Side-chain swaps in a nanobody against a Pseudomonas DUF1652 domain-containing protein

Target sequence: MTTPRMIANSFRNYLAGYDCLVSISDTHEVTLQFSSHVNPQENITIPGVALDLLANDEAVRRMSEVLHDEFALLLAGARRTPRIGRACS

Starting nanobody (VHH) sequence: QWQLVESGGGLVQAGGSLRLSCTASGFDLAFYRVGWYRQTAGNEREWVAFITSAGSTNYADSVKGRFTISRDNAKNTVYLQMNSLKPEDTAVYYCAAGFIFGHWGSWGQGTPVTVSS

Predicted complex (target, then binder):
Amino acid sequence: MTTPRMIANSFRNYLAGYDCLVSISDTHEVTLQFSSHVNPQENITIPGVALDLLANDEAVRRMSEVLHDEFALLLAGARRTPRIGRACS
Amino acid sequence: QWQLVESGGGLVQAGGSLRLSCTASGFDLAFYRVGWYRQTAGNEREWVAFITSAGSTNYADSVKGRFTISRDNAKNTVYLQMNSLKPEDTAVYYCAAGFIFGHWGSWGQGTPVTVSS
């Protein structure tokens, strides 16, 4: 049994320094919202995540590895969103 | 390290069909939303379709009913099935993957599609 609360608790074990708010839609799509403890203006929203990718603690651990790499690139400033026309955003 | 490779483009008569593939190497595409974009000479790239990791799809109005995006996570690949092709669909087609509207500014060389009348 996997609930938003259980998913958020698992993320706290693997992504130190962030709070995670989890919501699950009626169609079983998950939205993850991370906010930084040290930079509260930073809010990262990840919509459209398959619930199966968050079904247990091991699945959340694997997702956390991906998110860790993405967050590290964002924090380093390595990834300014390139301008690719408004239609591509 | 991370690569997306588009394939499946070519020359096709109007009314015909093509299936484009976007295959990832170096990372697991299952975690990502994937988008298809296209570009004609002298214009900005335009969004065509995307698919979320959950499998939800969205399409530009110009391709609704003719194009279908799908994913096969076991093959680390996303497809764009293009039916009832029109000369206006002539473009270079690109795929991209990401969490926030898909793009990291990493573009492959694309796969060219030419639709003749």

The site has a helical part, including target Leu53, Met63, Val66, Leu67 and Glu70, and a strand part, including target Glu29, Ile46, Gly48 and Ala50. In the starting design, the binder's CDR1 loop faces the helices, CDR2 meets the strands, and CDR3 reaches both. Residues are numbered sequentially along each chain, not by an antibody scheme.

Every structure and outcome here is a computed prediction, not a laboratory measurement. Each mutant is built from and compared with the template, the best design so far. Swaps are always in the binder, and target residues are marked as such.

1. The binder bearing Tyr32 to Glu is predicted to stick to the target far worse than the starting template. In CDR1, Tyr32 rests against target Val66 and hydrogen-bonds to target Glu70. The mutant cannot be placed reliably, but losing the ring and bringing one acid near another are plausible causes.

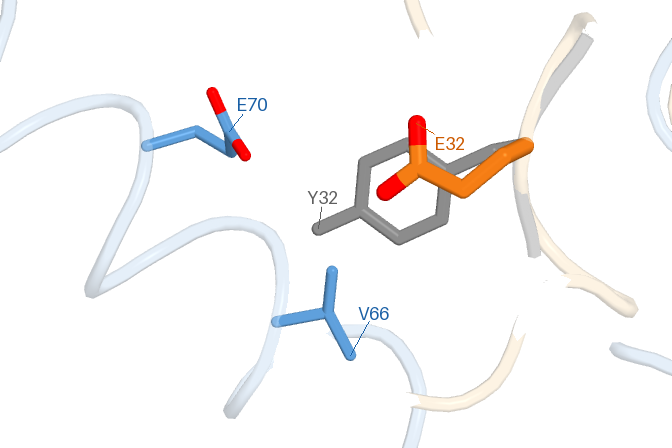
Tyr32 to Glu, overlaid on the template's pose near target Val66 and Glu70, with the old side chain gray, the new one orange and target residues blue. Only one of the repeated predictions is pictured each time, with dashes for its possible hydrogen bonds; the description keeps to bonds found in a majority of the models.

2. Modeled next is Phe31 to Tyr with Phe101 to Glu, and the pair appears to enhance binding greatly. Tyr31 in CDR1 covers the same nonpolar patch as Phe31: target Leu53, Met63 and Val66. In CDR3, Phe101 lies against target Ser89, whereas Glu101 finds no lasting partner. These contacts do not explain the gain, and neither swap can be credited alone. This mutant becomes the template.

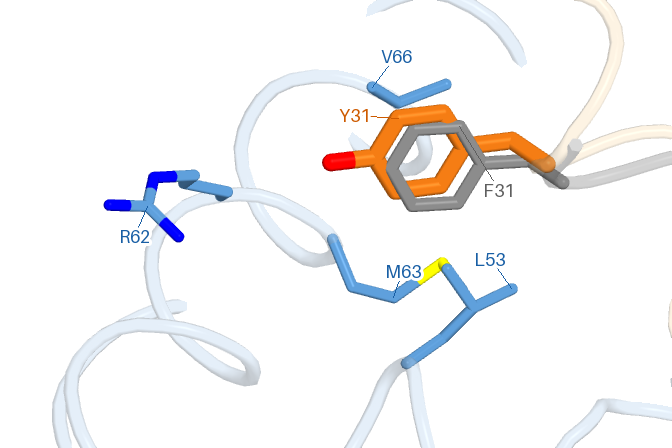
Phe31 to Tyr, beside target Leu53, Arg62, Met63 and Val66.

3. Compared with the template, the binder carrying Ala54 to Leu shows a large loss of predicted affinity. Ala54 in CDR2 nestles against target Glu29 and Ala50 while its backbone hydrogen-bonds to that of target Gly48. No dependable binding mode emerges with leucine, which may be too bulky for so close an approach.

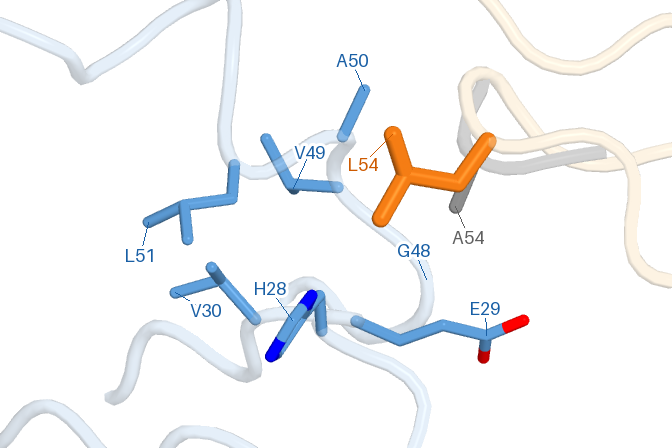
Ala54 to Leu, overlaid on the template's pose near target Glu29, Gly48 and Ala50.

4. As far as predicted binding goes, Phe50 to Ser with Gly105 to Ser is beneficial. Position 50 in CDR2 has no lasting target contact in either form, while Ser105 in CDR3 adds a hydrogen bond to target Glu70. The binder shifts, parting its Ile100 from target Ile44 and its His103 from target Leu74. The new bond may outweigh those losses, though Ser50 could also help indirectly. Both swaps join the template.

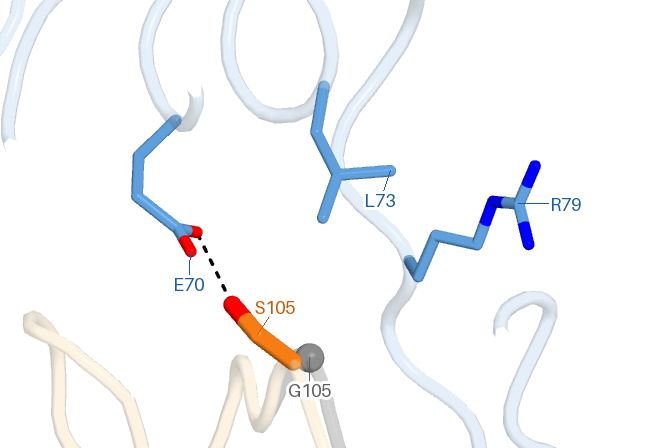
Gly105 to Ser, beside target Glu70, Leu73 and Arg79.

5. Against the target, the Ser53 to Tyr mutant is predicted to perform far worse than the template. Ser53 ties CDR2 to the backbone of target Gly48 and Ala50 through hydrogen bonds. The mutant's placement is uncertain, probably because a large ring cannot fit where serine meets the strand.

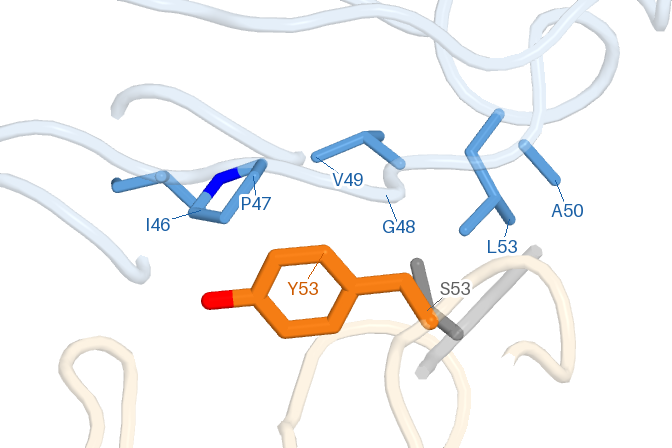
Ser53 to Tyr, with target Gly48, Val49 and Ala50.

6. The binder bearing Ser53 to His and Ser56 to His is expected to hold the target much more weakly than the template does. His56 keeps the hydrogen bond to target Glu29 and also leans on that residue. His53 touches target Val49, but the bonds to target Gly48 and Ala50 vanish and the binder moves. Their loss is the likelier cause, although the two CDR2 swaps are not separated.

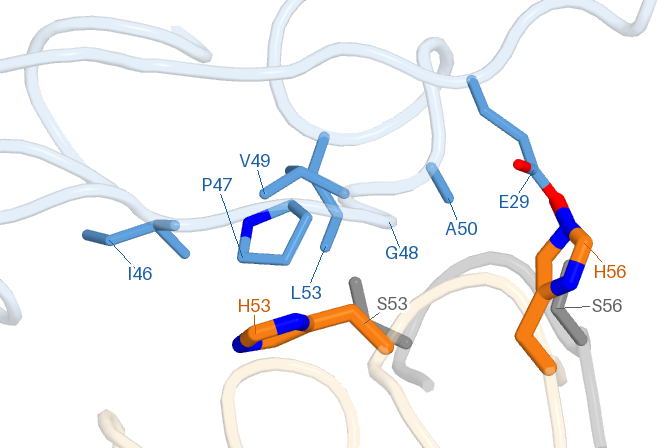
Ser53 to His and Ser56 to His, with target Glu29, Gly48, Val49 and Ala50.

7. Modeled here is Tyr31 to Arg with Ser105 to Gly, which appears to impair binding severely. Arg31 still reaches target Leu53 and Met63, but loses target Val66 and brings a positive charge near target Arg62. Gly105 gives up the hydrogen bond to target Glu70. Repulsion and the missing bond may both matter. The repositioned binder gains contacts from Phe99 to target Met63 and from His103 to target Leu74, evidently without making up the loss.

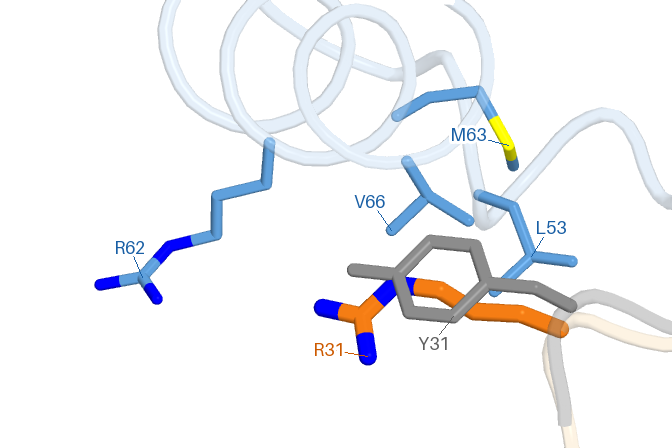
Tyr31 to Arg, beside target Leu53, Arg62, Met63 and Val66.

8. Compared with the template, the binder carrying Ser53 to Lys and Ile100 to Leu shows a steep drop in computed affinity. In CDR3, Leu100 keeps target Leu74 and adds target Ile46. Lys53 lies along target Gly48 and Val49 without serine's hydrogen bonds. As the binder shifts, it gains some contacts elsewhere, but its Arg33 and Thr52 lose their links to target Pro47 and Gly48, respectively. A larger residue at 53 again seems to disturb the fit along the strand.

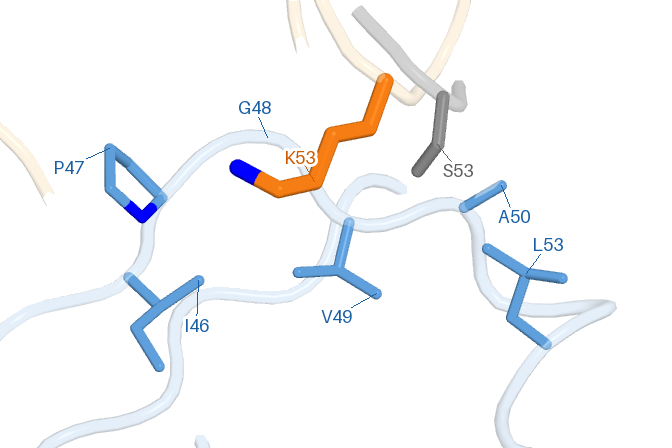
Ser53 to Lys, with target Pro47, Gly48, Val49 and Ala50.

9. For predicted binding, Tyr32 to Arg with Gly102 to Ile is detrimental. Arg32 forms a salt bridge with target Glu70 but lacks tyrosine's contact with target Val66. In CDR3, Gly102 only grazes target Arg80, and Ile102 merely skims target Arg80 through Arg83. Charge pairing may be a poor substitute for a ring that both packs and hydrogen-bonds, though Ile102 could share the blame.

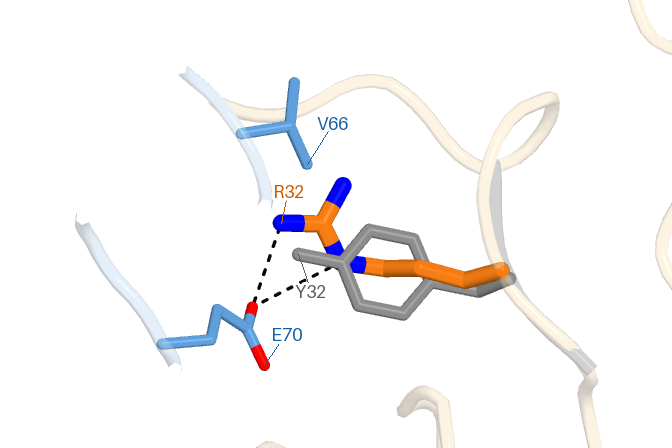
Tyr32 to Arg, beside target Val66 and Glu70.

10. The mutant with Phe99 to Tyr and Ser105 to Arg is predicted to perform far worse than the template. Like Phe99, Tyr99 in CDR3 meets target Ile46, Val66, Leu67 and Glu70. Arg105 replaces serine's hydrogen bond to target Glu70 with packing and a salt bridge, and the binder moves. The contacts alone do not explain the loss; crowding or a partly buried hydroxyl might.

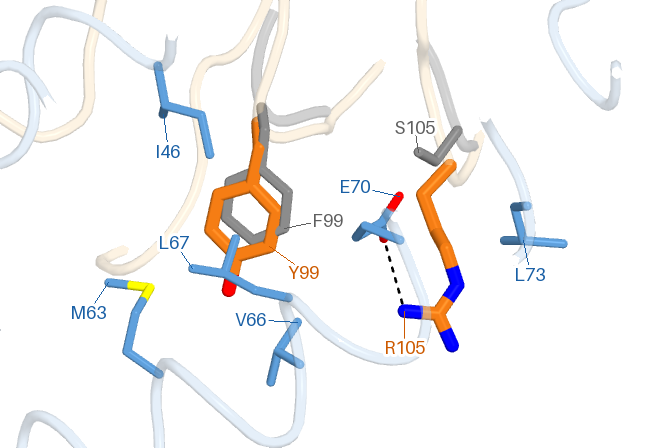
Phe99 to Tyr and Ser105 to Arg, with target Ile46, Val66, Leu67 and Glu70.

11. The binder bearing Tyr31 to Asn and Arg33 to His is predicted to stick far less well than the template. Tyr31 covers target Leu53, Met63 and Val66, while Arg33, also in CDR1, hydrogen-bonds to the backbone of target Pro47. The mutant has no trustworthy placement, but its shorter side chains may weaken both attachments.

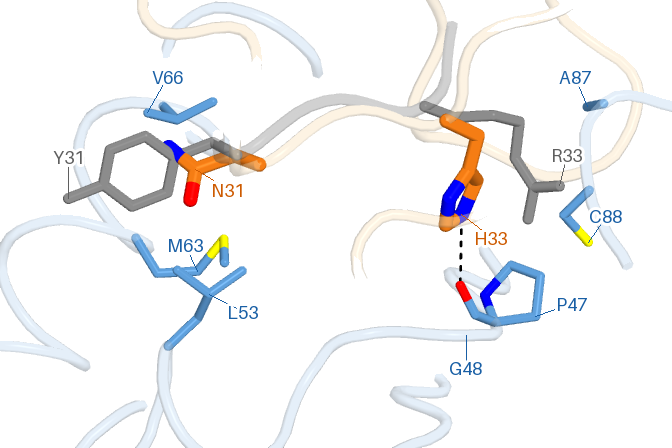
Tyr31 to Asn and Arg33 to His, with target Pro47, Leu53, Met63 and Val66.

12. Modeled in this case is Tyr31 to Asn with Arg33 to Thr, and it appears to impair binding greatly. In the shifted complex, Asn31 only brushes the patch that tyrosine covers, and Thr33 loses the bond to target Pro47. A small polar amide probably suits that nonpolar surface poorly, but its effect cannot be separated from losing Arg33.

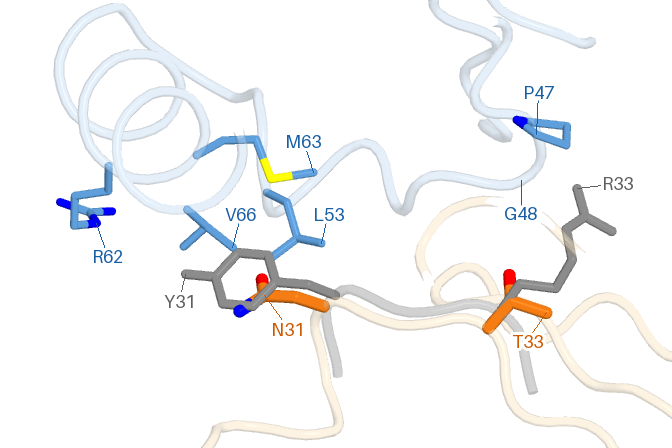
Tyr31 to Asn and Arg33 to Thr, with target Pro47, Leu53, Met63 and Val66.

13. Relative to the template, the binder carrying Tyr31 to His and Ile100 to Leu shows a large loss of modeled affinity. His31 retains target Leu53, Met63 and Val66, Leu100 adds target Ile46, and the binder's Phe99 gains target Met63. The contacts offer no clear cause. Histidine's more polar ring or leucine's different branching could be responsible.

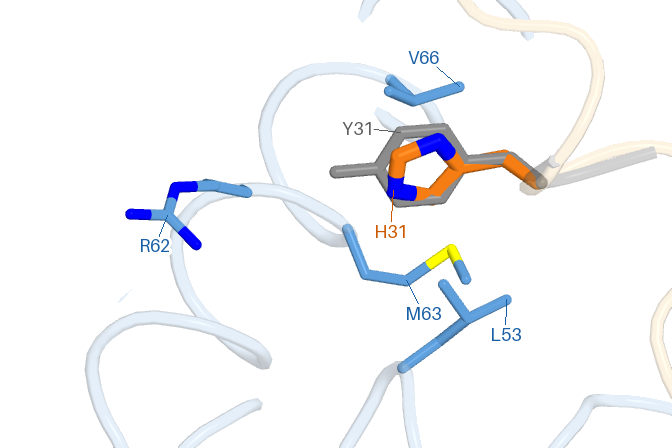
Tyr31 to His, beside target Leu53, Arg62, Met63 and Val66.

14. As far as computed binding goes, Tyr31 to Glu with Ser105 to Phe is highly detrimental. No reliable complex emerges. Judging from the template, glutamate would put a charge against target Leu53, Met63 and Val66, while phenylalanine lacks the hydroxyl that serine can offer target Glu70.

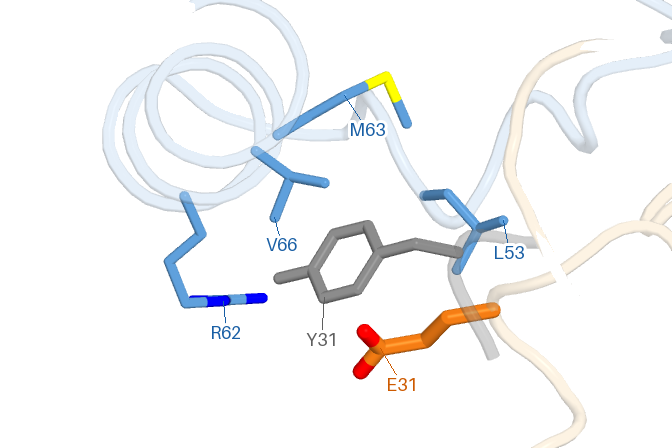
Tyr31 to Glu, with target Leu53, Arg62, Met63 and Val66.

15. Against the target, the Phe99 to Val mutant is predicted to perform better than the template. Valine keeps target Ile46, Leu67 and Glu70 but lets go of target Val66. The binder resettles: its Trp2 meets target Arg80, its Ile100 regains target Ile44, and its Arg33 trades a hydrogen bond to target Pro47 for packing. A smaller nonpolar residue may let the neighboring parts of CDR3 seat better. Val99 enters the template.

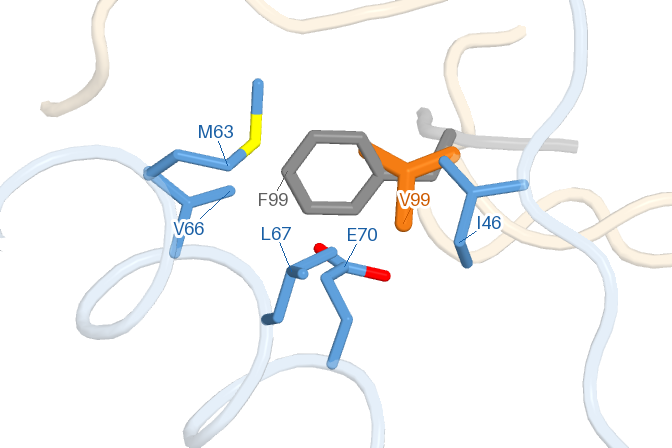
Phe99 to Val, with target Ile46, Val66, Leu67 and Glu70.

16. The binder bearing Glu101 to Arg is expected to stick about as well as the template. By now, Glu101 lies against target Thr45 and Pro47, with a backbone-to-backbone hydrogen bond to the former. Arginine does the same, suggesting that charge matters little here. The template keeps Glu101.

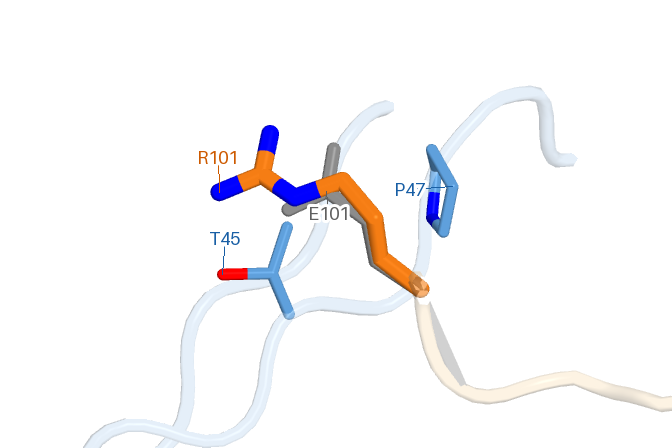
Glu101 to Arg, beside target Thr45 and Pro47.

17. Modeled here is Ser106 to Met, which appears to leave binding essentially unaffected. In CDR3, serine scarcely reaches target Arg80, whereas methionine rests against it. Contact with a flexible side chain in a loop may be worth little, and the swap is not kept.

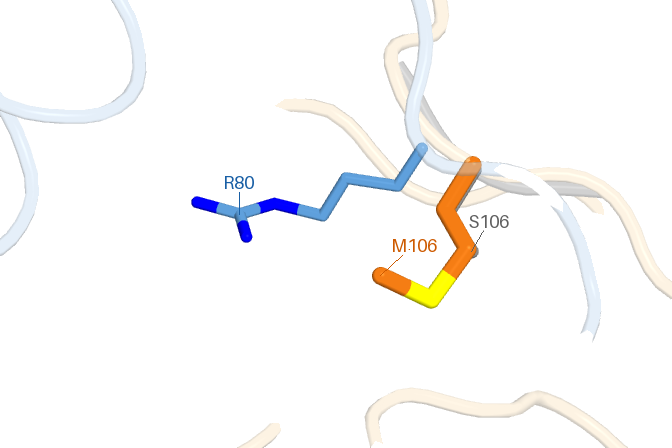
Ser106 to Met, beside target Arg80.

18. Compared with the template, the binder carrying Ala30 to Ile shows little change in predicted affinity. This CDR1 swap firms up a glancing contact with target Leu53, and the binder's Gln1 gains target Arg83. However, its Arg33 leaves target Pro47 and its Ser53 loses the bond to target Ala50. The gains and losses may cancel, and Ala30 stays.

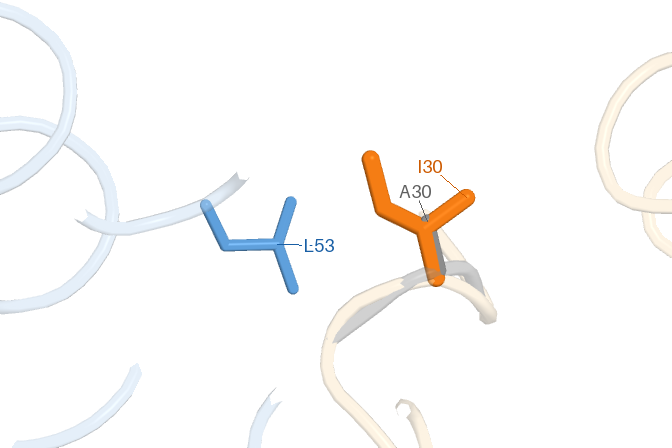
Ala30 to Ile, beside target Leu53.

19. For predicted binding, Glu101 to Trp is roughly neutral. Tryptophan preserves the backbone bond to target Thr45 and the packing against target Thr45 and Pro47, although the binder's Arg33 loses target Pro47 and its Ile100 loses target Ile46. Position 101 again seems to work mainly through its backbone, and the template is unchanged.

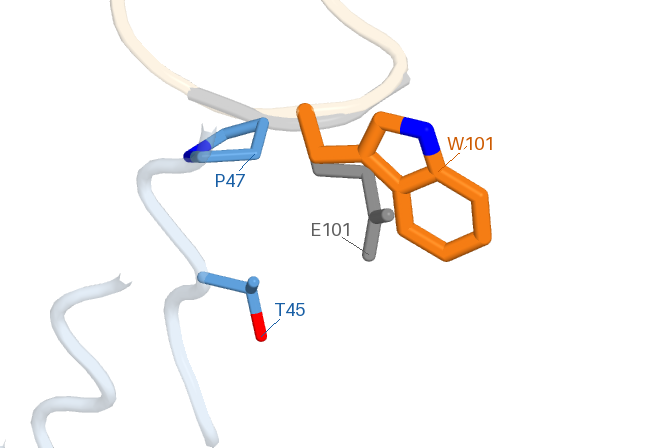
Glu101 to Trp, beside target Thr45 and Pro47.

The best design overall is mutant 15, which carries Phe31 to Tyr, Phe50 to Ser, Phe99 to Val, Phe101 to Glu and Gly105 to Ser. It is predicted to bind far better than the start, and its interface is modeled with confidence.

Final sequence: QWQLVESGGGLVQAGGSLRLSCTASGFDLAYYRVGWYRQTAGNEREWVASITSAGSTNYADSVKGRFTISRDNAKNTVYLQMNSLKPEDTAVYYCAAGVIEGHWSSWGQGTPVTVSS

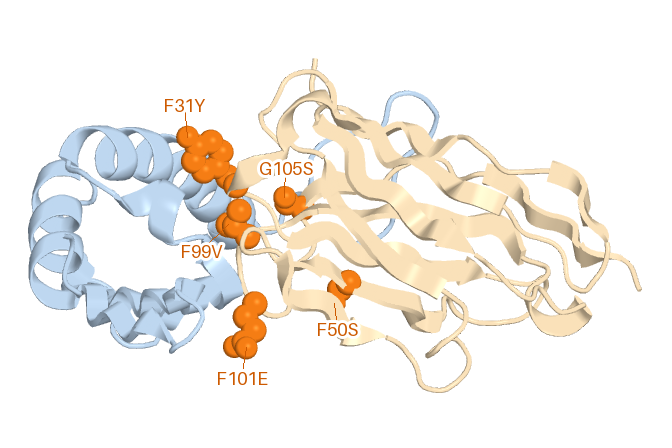
The whole final complex, with the target pale blue, the binder pale orange and side chains that differ from the start as orange spheres.

Against this target's helices, the predictions favor large aromatic rings in CDR1: Tyr31 over target Leu53, Met63 and Val66, and Tyr32 spanning target Val66 and Glu70. In CDR3 they favor compact, nonpolar Val99 against target Ile46 and Leu67, with Ile100 extending the nonpolar contact to target Ile44, Phe71 and Leu74. Small, polar Ser105 supplies a hydrogen bond to target Glu70.

Along the strands, they favor small residues at binder positions 53 and 54, where serine and alanine allow backbone pairing with target Gly48, while the binder's Thr52 and Ser56 hydrogen-bond to target Glu29. Binder position 101 accepts glutamate, arginine or tryptophan, and the larger side chains tried at 30 and 106 bring no clear gain.

The predictions argue most directly against bulk at binder positions 53 and 54 and an acid at 32. On the weaker evidence of paired swaps, they also discourage charged or strongly polar residues at 31, arginine at 32, tyrosine at 99, leucine at 100, and replacing Arg33 or Ser105.